# Substitutions in a helical minibinder directed at a phage tail terminator

The binding site on this tail terminator, a protein from unclassified Caudoviricetes, poses a mixed chemical problem. Aromatic and aliphatic side chains lie among charged residues and exposed loop backbone, so a binder must cover nonpolar surface while leaving the polar groups with partners. The starting design is a 67-residue minibinder that meets the site with two helices. None of these binders has been made or assayed, and all structures and binding effects are computed predictions.

Target sequence, possibly one domain of the protein: MSFPDPTVTARAYLTPRLDAPVFLDEPDSDTYDYREPCVIINDVGSRVLYQGVFLDAFLHFDVRGVSRETCEILAGRVRDLMNAWESVDSSVVIQDGKDFPKWSPEADRRIPAYEFSFRAWLRPSTK

Starting binder, the initial lead: SEDEEDEELLEEILQMLKAIARLERRAERRGDSEETRRMKRELRADKAALEKRYQMIERRRERRRRQ

The two are predicted to dock like this:
Amino acid sequence: MSFPDPTVTARAYLTPRLDAPVFLDEPDSDTYDYREPCVIINDVGSRVLYQGVFLDAFLHFDVRGVSRETCEILAGRVRDLMNAWESVDSSVVIQDGKDFPKWSPEADRRIPAYEFSFRAWLRPSTK
Amino acid sequence: SEDEEDEELLEEILQMLKAIARLERRAERRGDSEETRRMKRELRADKAALEKRYQMIERRRERRRRQ
């Protein structure tokens, strides 16, 4: 009995459902055109509950693109997909999907971005 | 304090039991399969363990109150 990395699991769910790439780390500036939209997923405080009954996954989404409007549209799509996650994956129980995307551009590099947080509990892997 | 720690543990157990109940209802809506039957068995086992833990903590709290 083990828990998958919740960011890996979320990326696997999102990737076929988005036209934009999903990253688990800051993409290399040499290989990524900042004019292309993308999603970055971070684990911001996941913990195991009572001897492994659940993983309490706390995730953060950074949604980037070339303009405020494209970021806003993509962030809304990502949020909608995350709130549908439990209807697709029987191991997922959404705990808090109410955080609304907010404008949060990267100031030093002037990268347009929206961000939001999401919390779900995951059942242990049975694979 | 011991009472505050126990109250936090009880609340967490109650939230886990709620989540298990939701998963059980979702499993009932899915078709009968080996995967679904296994999931129901695993949920039932975890539910029983959490209920036993809940009762143990409650009895511990009651003993402290009677002292």

1. L9K and R53M replace binder Leu9, which has no steady target contact in helix 1, and Arg53, which lies against target Tyr50 from helix 2. The mutant is predicted to bind more weakly than the starting design and is set aside. Lys9 finds no partner and Met53 still meets the tyrosine, so the contacts do not explain the loss.

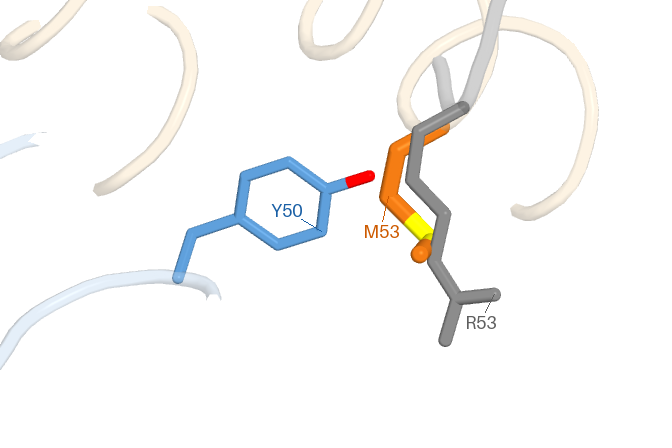
R53M beside target Tyr50, with the old side chain in gray, the new one in orange and the target in blue. Dashes in these pictures mark polar contacts in a single prediction; the text follows the consensus of the predictions, so the two can differ.

2. E8R changes a binder residue without steady contacts, while M16Q replaces a methionine nestled among target Leu49, Tyr50, Val53, Phe54 and Trp121. Predicted binding is essentially unchanged, and the current lead stays. Gln16 keeps the contacts with target Leu49, Phe54 and Trp121, and both it and binder Glu12 form hydrogen bonds to the Tyr50 backbone. These bonds may offset the lost nonpolar contact.

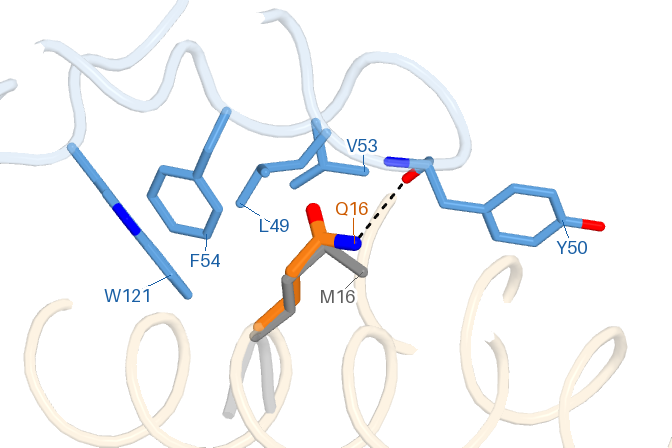
M16Q among target Leu49, Tyr50, Val53, Phe54 and Trp121.

3. E12W, M16W and R22M alter binder Met16 and two salt-bridging residues: Glu12, paired with target Arg47, and Arg22, paired with target Glu86. The combination is predicted to destabilize the complex severely and is dropped. The binder cannot be placed reliably. Removing both charge pairs while adding two bulky indoles is a plausible cause, although the effects cannot be separated.

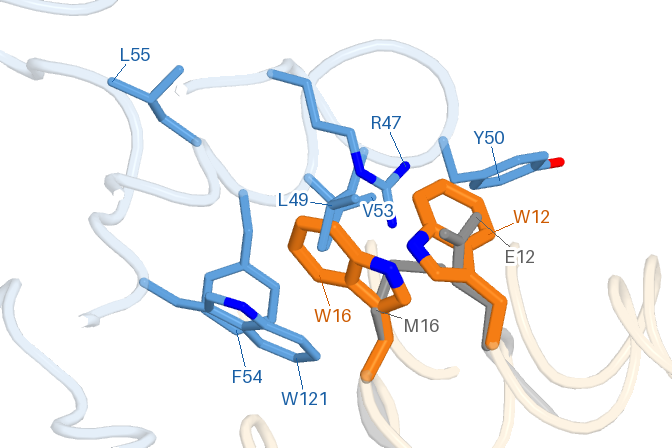
M16W and E12W overlaid on the lead's pose, near target Arg47, Tyr50, Phe54 and Trp121.

4. E12F replaces the binder's partner for target Arg47, and A19V enlarges an alanine resting against target Phe54 and Trp121. This mutant is predicted to bind much more weakly and is not kept. Its binding geometry is uncertain, but phenylalanine cannot form the salt bridge, and a branched valine may crowd the target's rings.

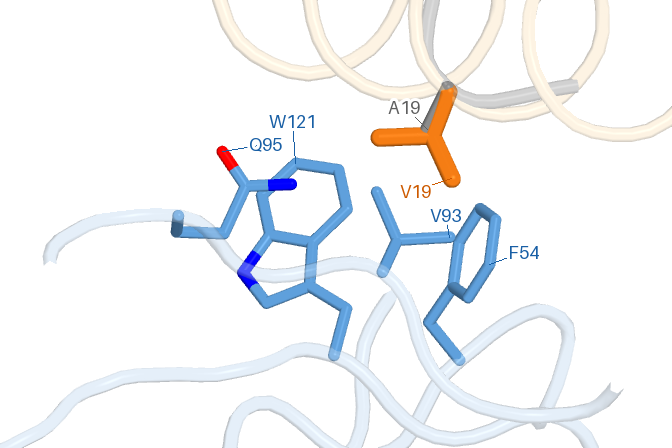
A19V overlaid on the lead's pose, with target Phe54, Val93, Gln95 and Trp121.

5. M16Q, at the nonpolar patch around target Phe54, now accompanies R22K and A49L. Binder Arg22 pairs with target Glu86, and binder Ala49 only grazes target Tyr50. The mutant is predicted to bind more tightly and becomes the current lead, carrying all three substitutions forward. Binder Gln16 and Glu12 again bond to the Tyr50 backbone, Lys22 preserves the salt bridge, and the binder's new Leu49 reaches target Gln51. Binder Arg26 loses its bonds to the backbone of target Asp89 and Ser90. Comparison with mutant 2 suggests a contribution from R22K or A49L, but neither is isolated.

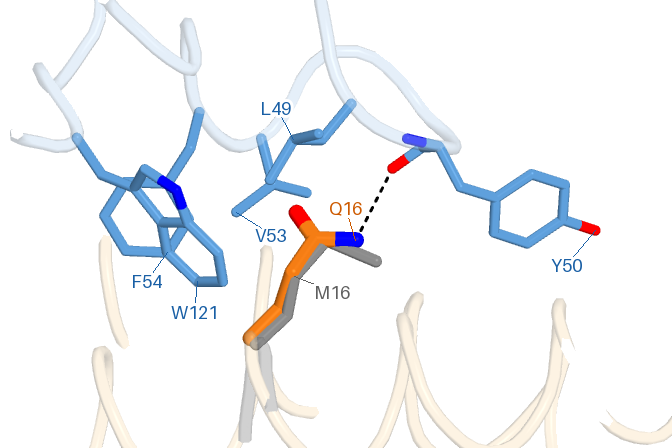
M16Q surrounded by target Leu49, Tyr50, Val53, Phe54 and Trp121.

6. Q16K replaces the glutamine bonded to the target Tyr50 backbone, and L23I reshapes a leucine touching target Phe54, Val93 and Arg123. Together they are predicted to destabilize the complex greatly, and the current lead stands. No dependable arrangement emerges. Partly burying a lysine charge among nonpolar residues would be costly, and the altered branching at position 23 may add to the penalty.

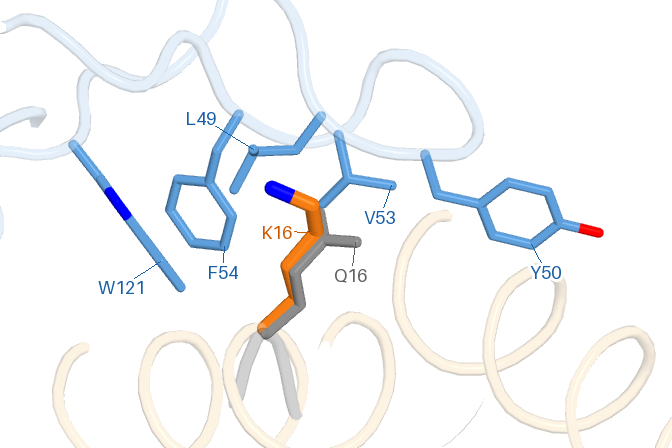
Q16K overlaid on the lead's pose, with target Leu49, Tyr50, Val53, Phe54 and Trp121.

7. M39L, L49T and R53Y all fall in helix 2. Binder Met39 touches target Ser90, binder Leu49 touches target Gln51, and binder Arg53 lies along target Tyr50 while hydrogen bonding to Gln51. The mutant is predicted to bind more weakly and is discarded. Leu39 now meets target Arg123, and Thr49 and Tyr53 keep their neighbors, but the hydrogen bond to Gln51 is gone. That loss may contribute, despite a new salt bridge from binder Glu42 to Arg123.

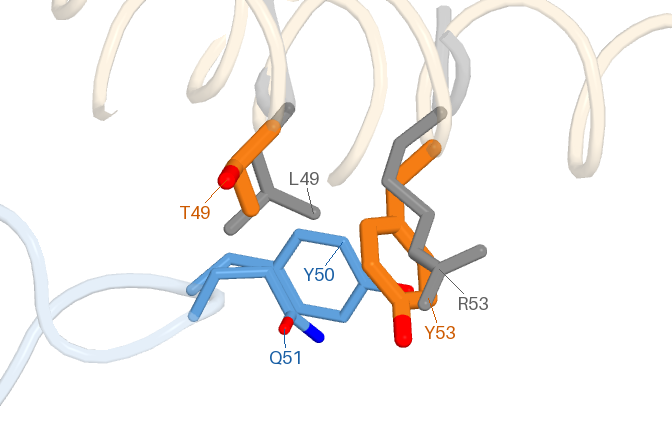
R53Y and L49T beside target Tyr50 and Gln51.

8. A19F puts a ring where binder Ala19 meets target Phe54, Val93 and Trp121. R26T shortens an arginine that pairs with target Glu86 and bonds to the backbone of target Val92. The pair is predicted to destabilize the complex strongly and is not adopted. The modelled position is unreliable. Phenylalanine probably overfills the space, and threonine has neither the reach nor the charge of arginine.

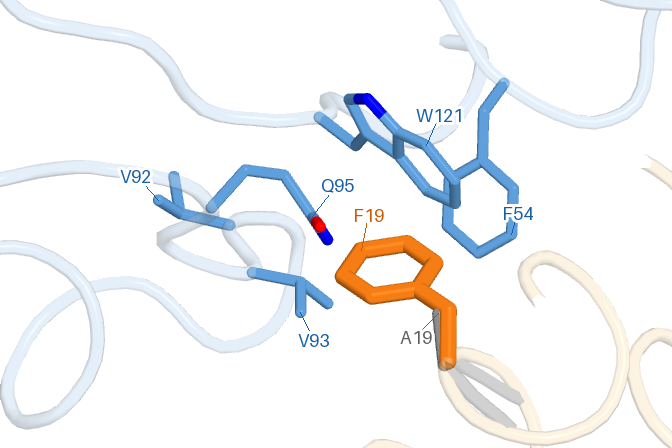
A19F overlaid on the lead's pose, with target Phe54, Val92, Val93, Gln95 and Trp121.

9. L49A trims the binder leucine touching target Gln51, and R53E reverses the charge of the residue lying against target Tyr50 and Gln51. Predicted binding stays about the same, so the current lead is retained. Ala49 has no steady contact, while Glu53 touches both target residues and hydrogen bonds to Tyr50. Alongside the methionine and tyrosine mutants, this suggests that a hydrogen bond from position 53 matters more than its charge.

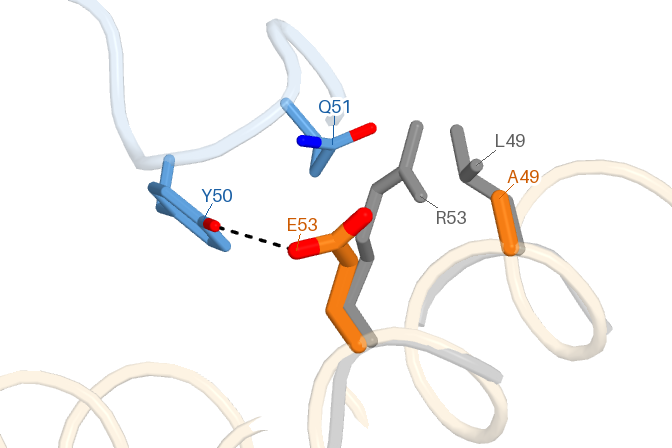
R53E and L49A next to target Tyr50 and Gln51.

10. E12N, R38N and L49F are combined. Binder Glu12 engages target Arg47, Leu49 and the Tyr50 backbone, binder Arg38 touches target Thr126, and binder Leu49 touches target Gln51. The mutant is predicted to bind far more weakly and is dropped. Asn12 only brushes the target loop and Asn38 loses steady contact, whereas Phe49 still meets Gln51. The lost salt bridge and backbone bond at position 12 are a likely, though unisolated, cause.

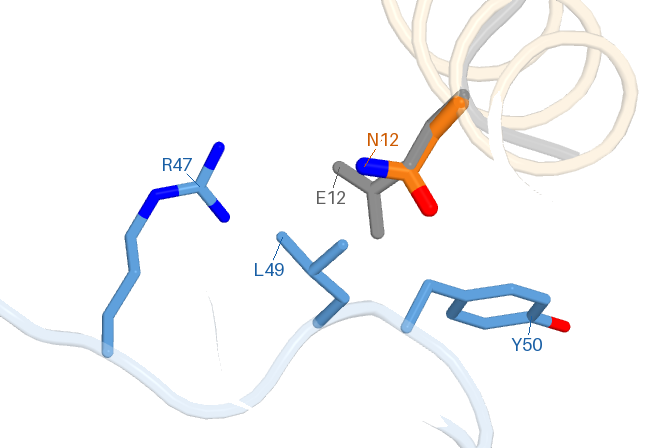
E12N near target Arg47, Leu49 and Tyr50.

11. E12R and L43R introduce arginines where binder Glu12 pairs with target Arg47 and binder Leu43 leans on target Arg123. These substitutions are predicted to destabilize the complex severely, and neither is kept. New contacts cannot be assigned with confidence, but each places a positive charge near a target arginine, making repulsion a reasonable inference.

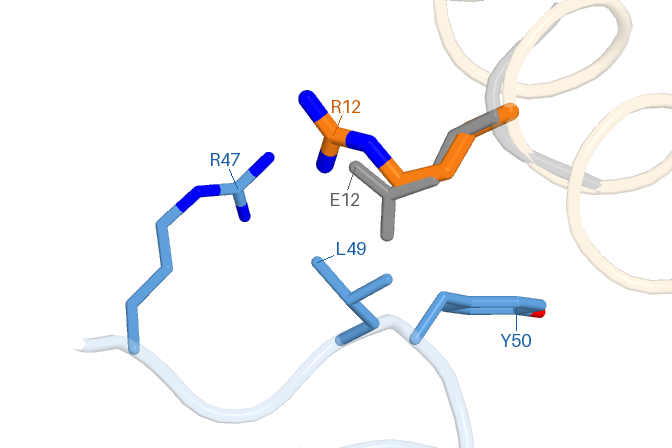
E12R overlaid on the lead's pose, with target Arg47, Leu49 and Tyr50.

12. Q16E, L23R and R53D change the binder residues that respectively bond to the target Tyr50 backbone, cover target Phe54, Val93 and Arg123, and bond to target Gln51. Predicted to bind much more weakly, this mutant leaves the current lead in place. It has no well-defined docking position. The charges at positions 16 and 23 would both face largely nonpolar surface, which probably compensates poorly for the water they must shed.

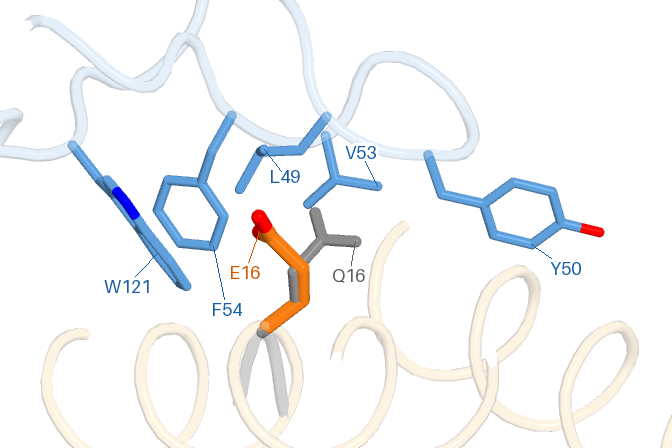
Q16E overlaid on the lead's pose, with target Leu49, Tyr50, Val53, Phe54 and Trp121.

13. L23I, at the contact with target Phe54, Val93 and Arg123, is paired with I57Y, whose isoleucine only skims target Tyr50. The mutant is predicted to bind more weakly and is set aside. Ile23 retains the same neighbors and Tyr57 remains marginal, but binder Leu50 and Arg53 lose contact with target Gln51. A small shift of helix 2, due to either substitution, could account for this.

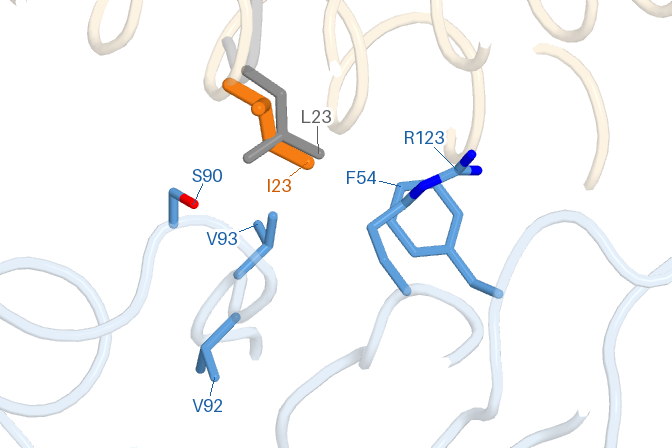
L23I among target Phe54, Ser90, Val92, Val93 and Arg123.

14. R38E, E42F and L43D face the C-terminal end of the target sequence. Binder Arg38 touches target Thr126, Glu42 grazes target Met1, Arg123 and Thr126, and Leu43 rests on Arg123. The set is predicted to destabilize the complex and is not retained. Phe42 contacts target Met1, Arg123 and Pro124, and Asp43 forms a salt bridge with Arg123, while Glu38 nearly leaves Thr126. The added contacts apparently do not make up for those they replace.

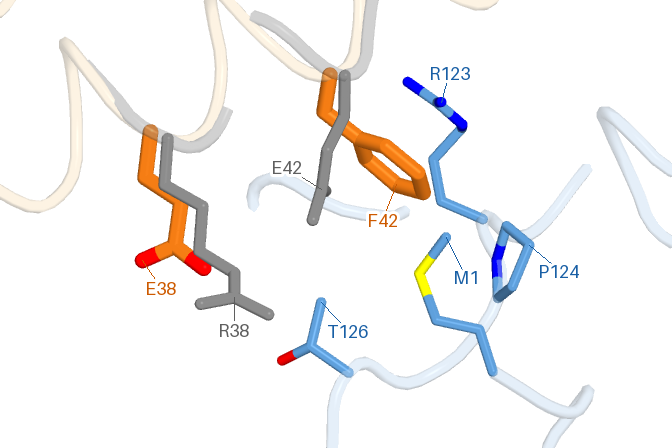
E42F and R38E with target Met1, Arg123, Pro124 and Thr126.

15. R38K changes the binder residue against target Thr126, and L50F enlarges a leucine touching target Gln51 and Val53. The mutant is predicted to bind far more weakly and is discarded. Lys38 bonds to the Thr126 backbone, Phe50 adds contact with target Tyr50, and binder Glu42 pairs with target Arg123 as binder Leu23 leaves it. The larger ring might displace the helices, but these contacts do not explain so large a loss.

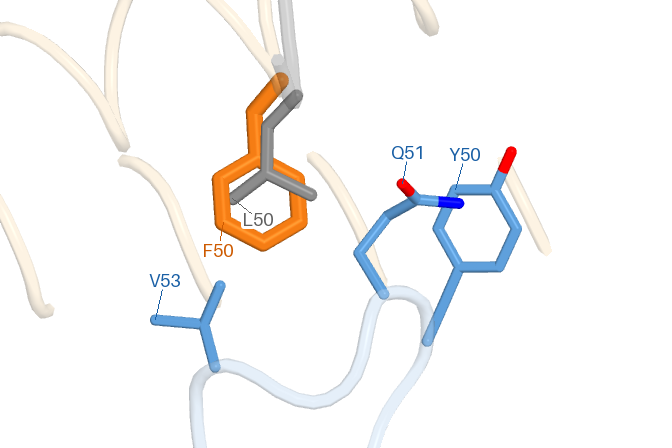
L50F beside target Tyr50, Gln51 and Val53.

16. R38I replaces the same neighbor of target Thr126, while D46E lengthens an aspartate that touches target Val53 and pairs with target Arg123. The two are predicted to destabilize the complex greatly, so the current lead stays. The mutant's placement is unresolved. Since D46E preserves charge, the salt bridge may depend on side-chain length, although losing binder Arg38 could also be responsible.

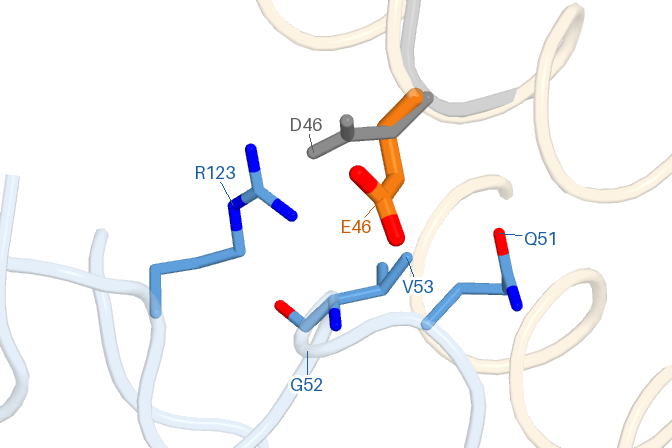
D46E overlaid on the lead's pose, with target Gln51, Gly52, Val53 and Arg123.

17. E8R, at a binder position without steady contacts, is combined with M39E, which replaces the methionine against target Ser90. This mutant is predicted to bind more tightly, and both substitutions pass into the current lead. Glu39 hydrogen bonds to Ser90, and binder Arg26 regains its bonds to the backbone of target Asp89 and Ser90. This polar network plausibly explains the gain, though Arg8, still without a partner, could act through overall charge or helix stability.

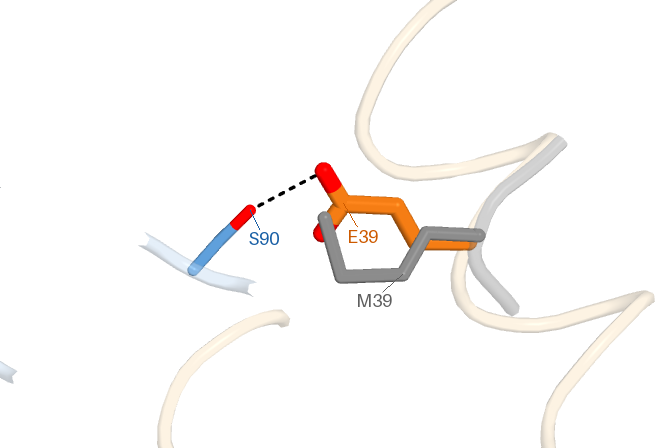
M39E beside target Ser90.

18. E12K reverses the binder charge facing target Arg47, and A19L enlarges the alanine against target Phe54 and Trp121. The mutant is predicted to bind much more weakly than the current lead and is dropped. No trustworthy model of the complex results. Repulsion at position 12 and crowding at position 19 would both fit the earlier mutants.

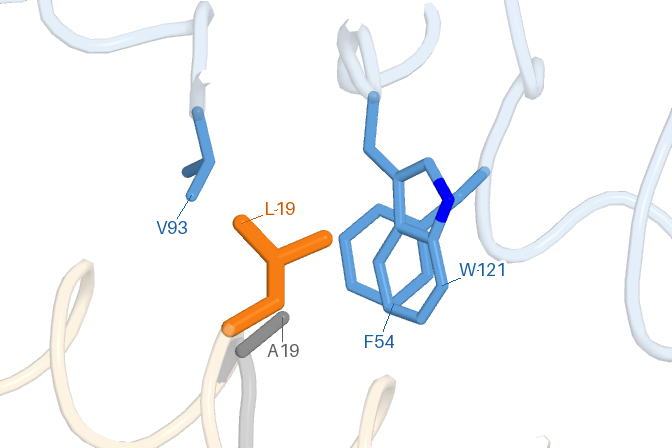
A19L with target Phe54, Val93 and Trp121.

The best design overall is mutant 17, which carries E8R, M16Q, R22K, M39E and A49L. It has a confidently modelled interface and is predicted to bind far more tightly than the starting binder.

Final binder: SEDEEDERLLEEILQQLKAIAKLERRAERRGDSEETRREKRELRADKALLEKRYQMIERRRERRRRQ

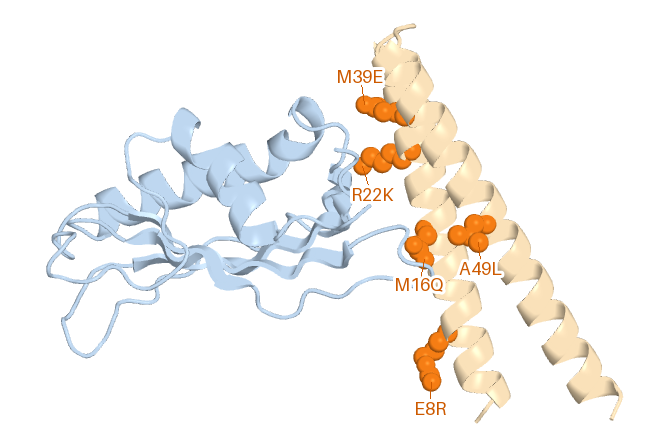
The whole final complex, with the target in pale blue, the binder in pale orange and the side chains that differ from the start as orange spheres.

The predictions favor a compact, uncharged center on binder helix 1, where Gln15, Gln16, Ala19, Ile20 and Leu23 cover the surface around target Phase54 and Trp121. Position 19 appears to need a very small side chain, position 23 favors leucine, and position 16 accepts methionine or a glutamine that also bonds to the target backbone. Because every mutant combines substitutions, these preferences remain inferences.

Around that center, the predictions favor matched polar partners: binder Glu12 for target Arg47, binder Asp46 for target Arg123, and binder Lys22 and Arg26 for target Glu86, with Arg26 and binder Glu39 also engaging the target's Ser90 loop. On helix 2 they favor keeping Arg38, Leu43 and Leu50, along with a hydrogen-bonding side chain at position 53. They argue against replacing Glu12, placing charges at positions 16 or 23, and enlarging positions 19, 46 or 50, even when the change looks conservative or adds contact.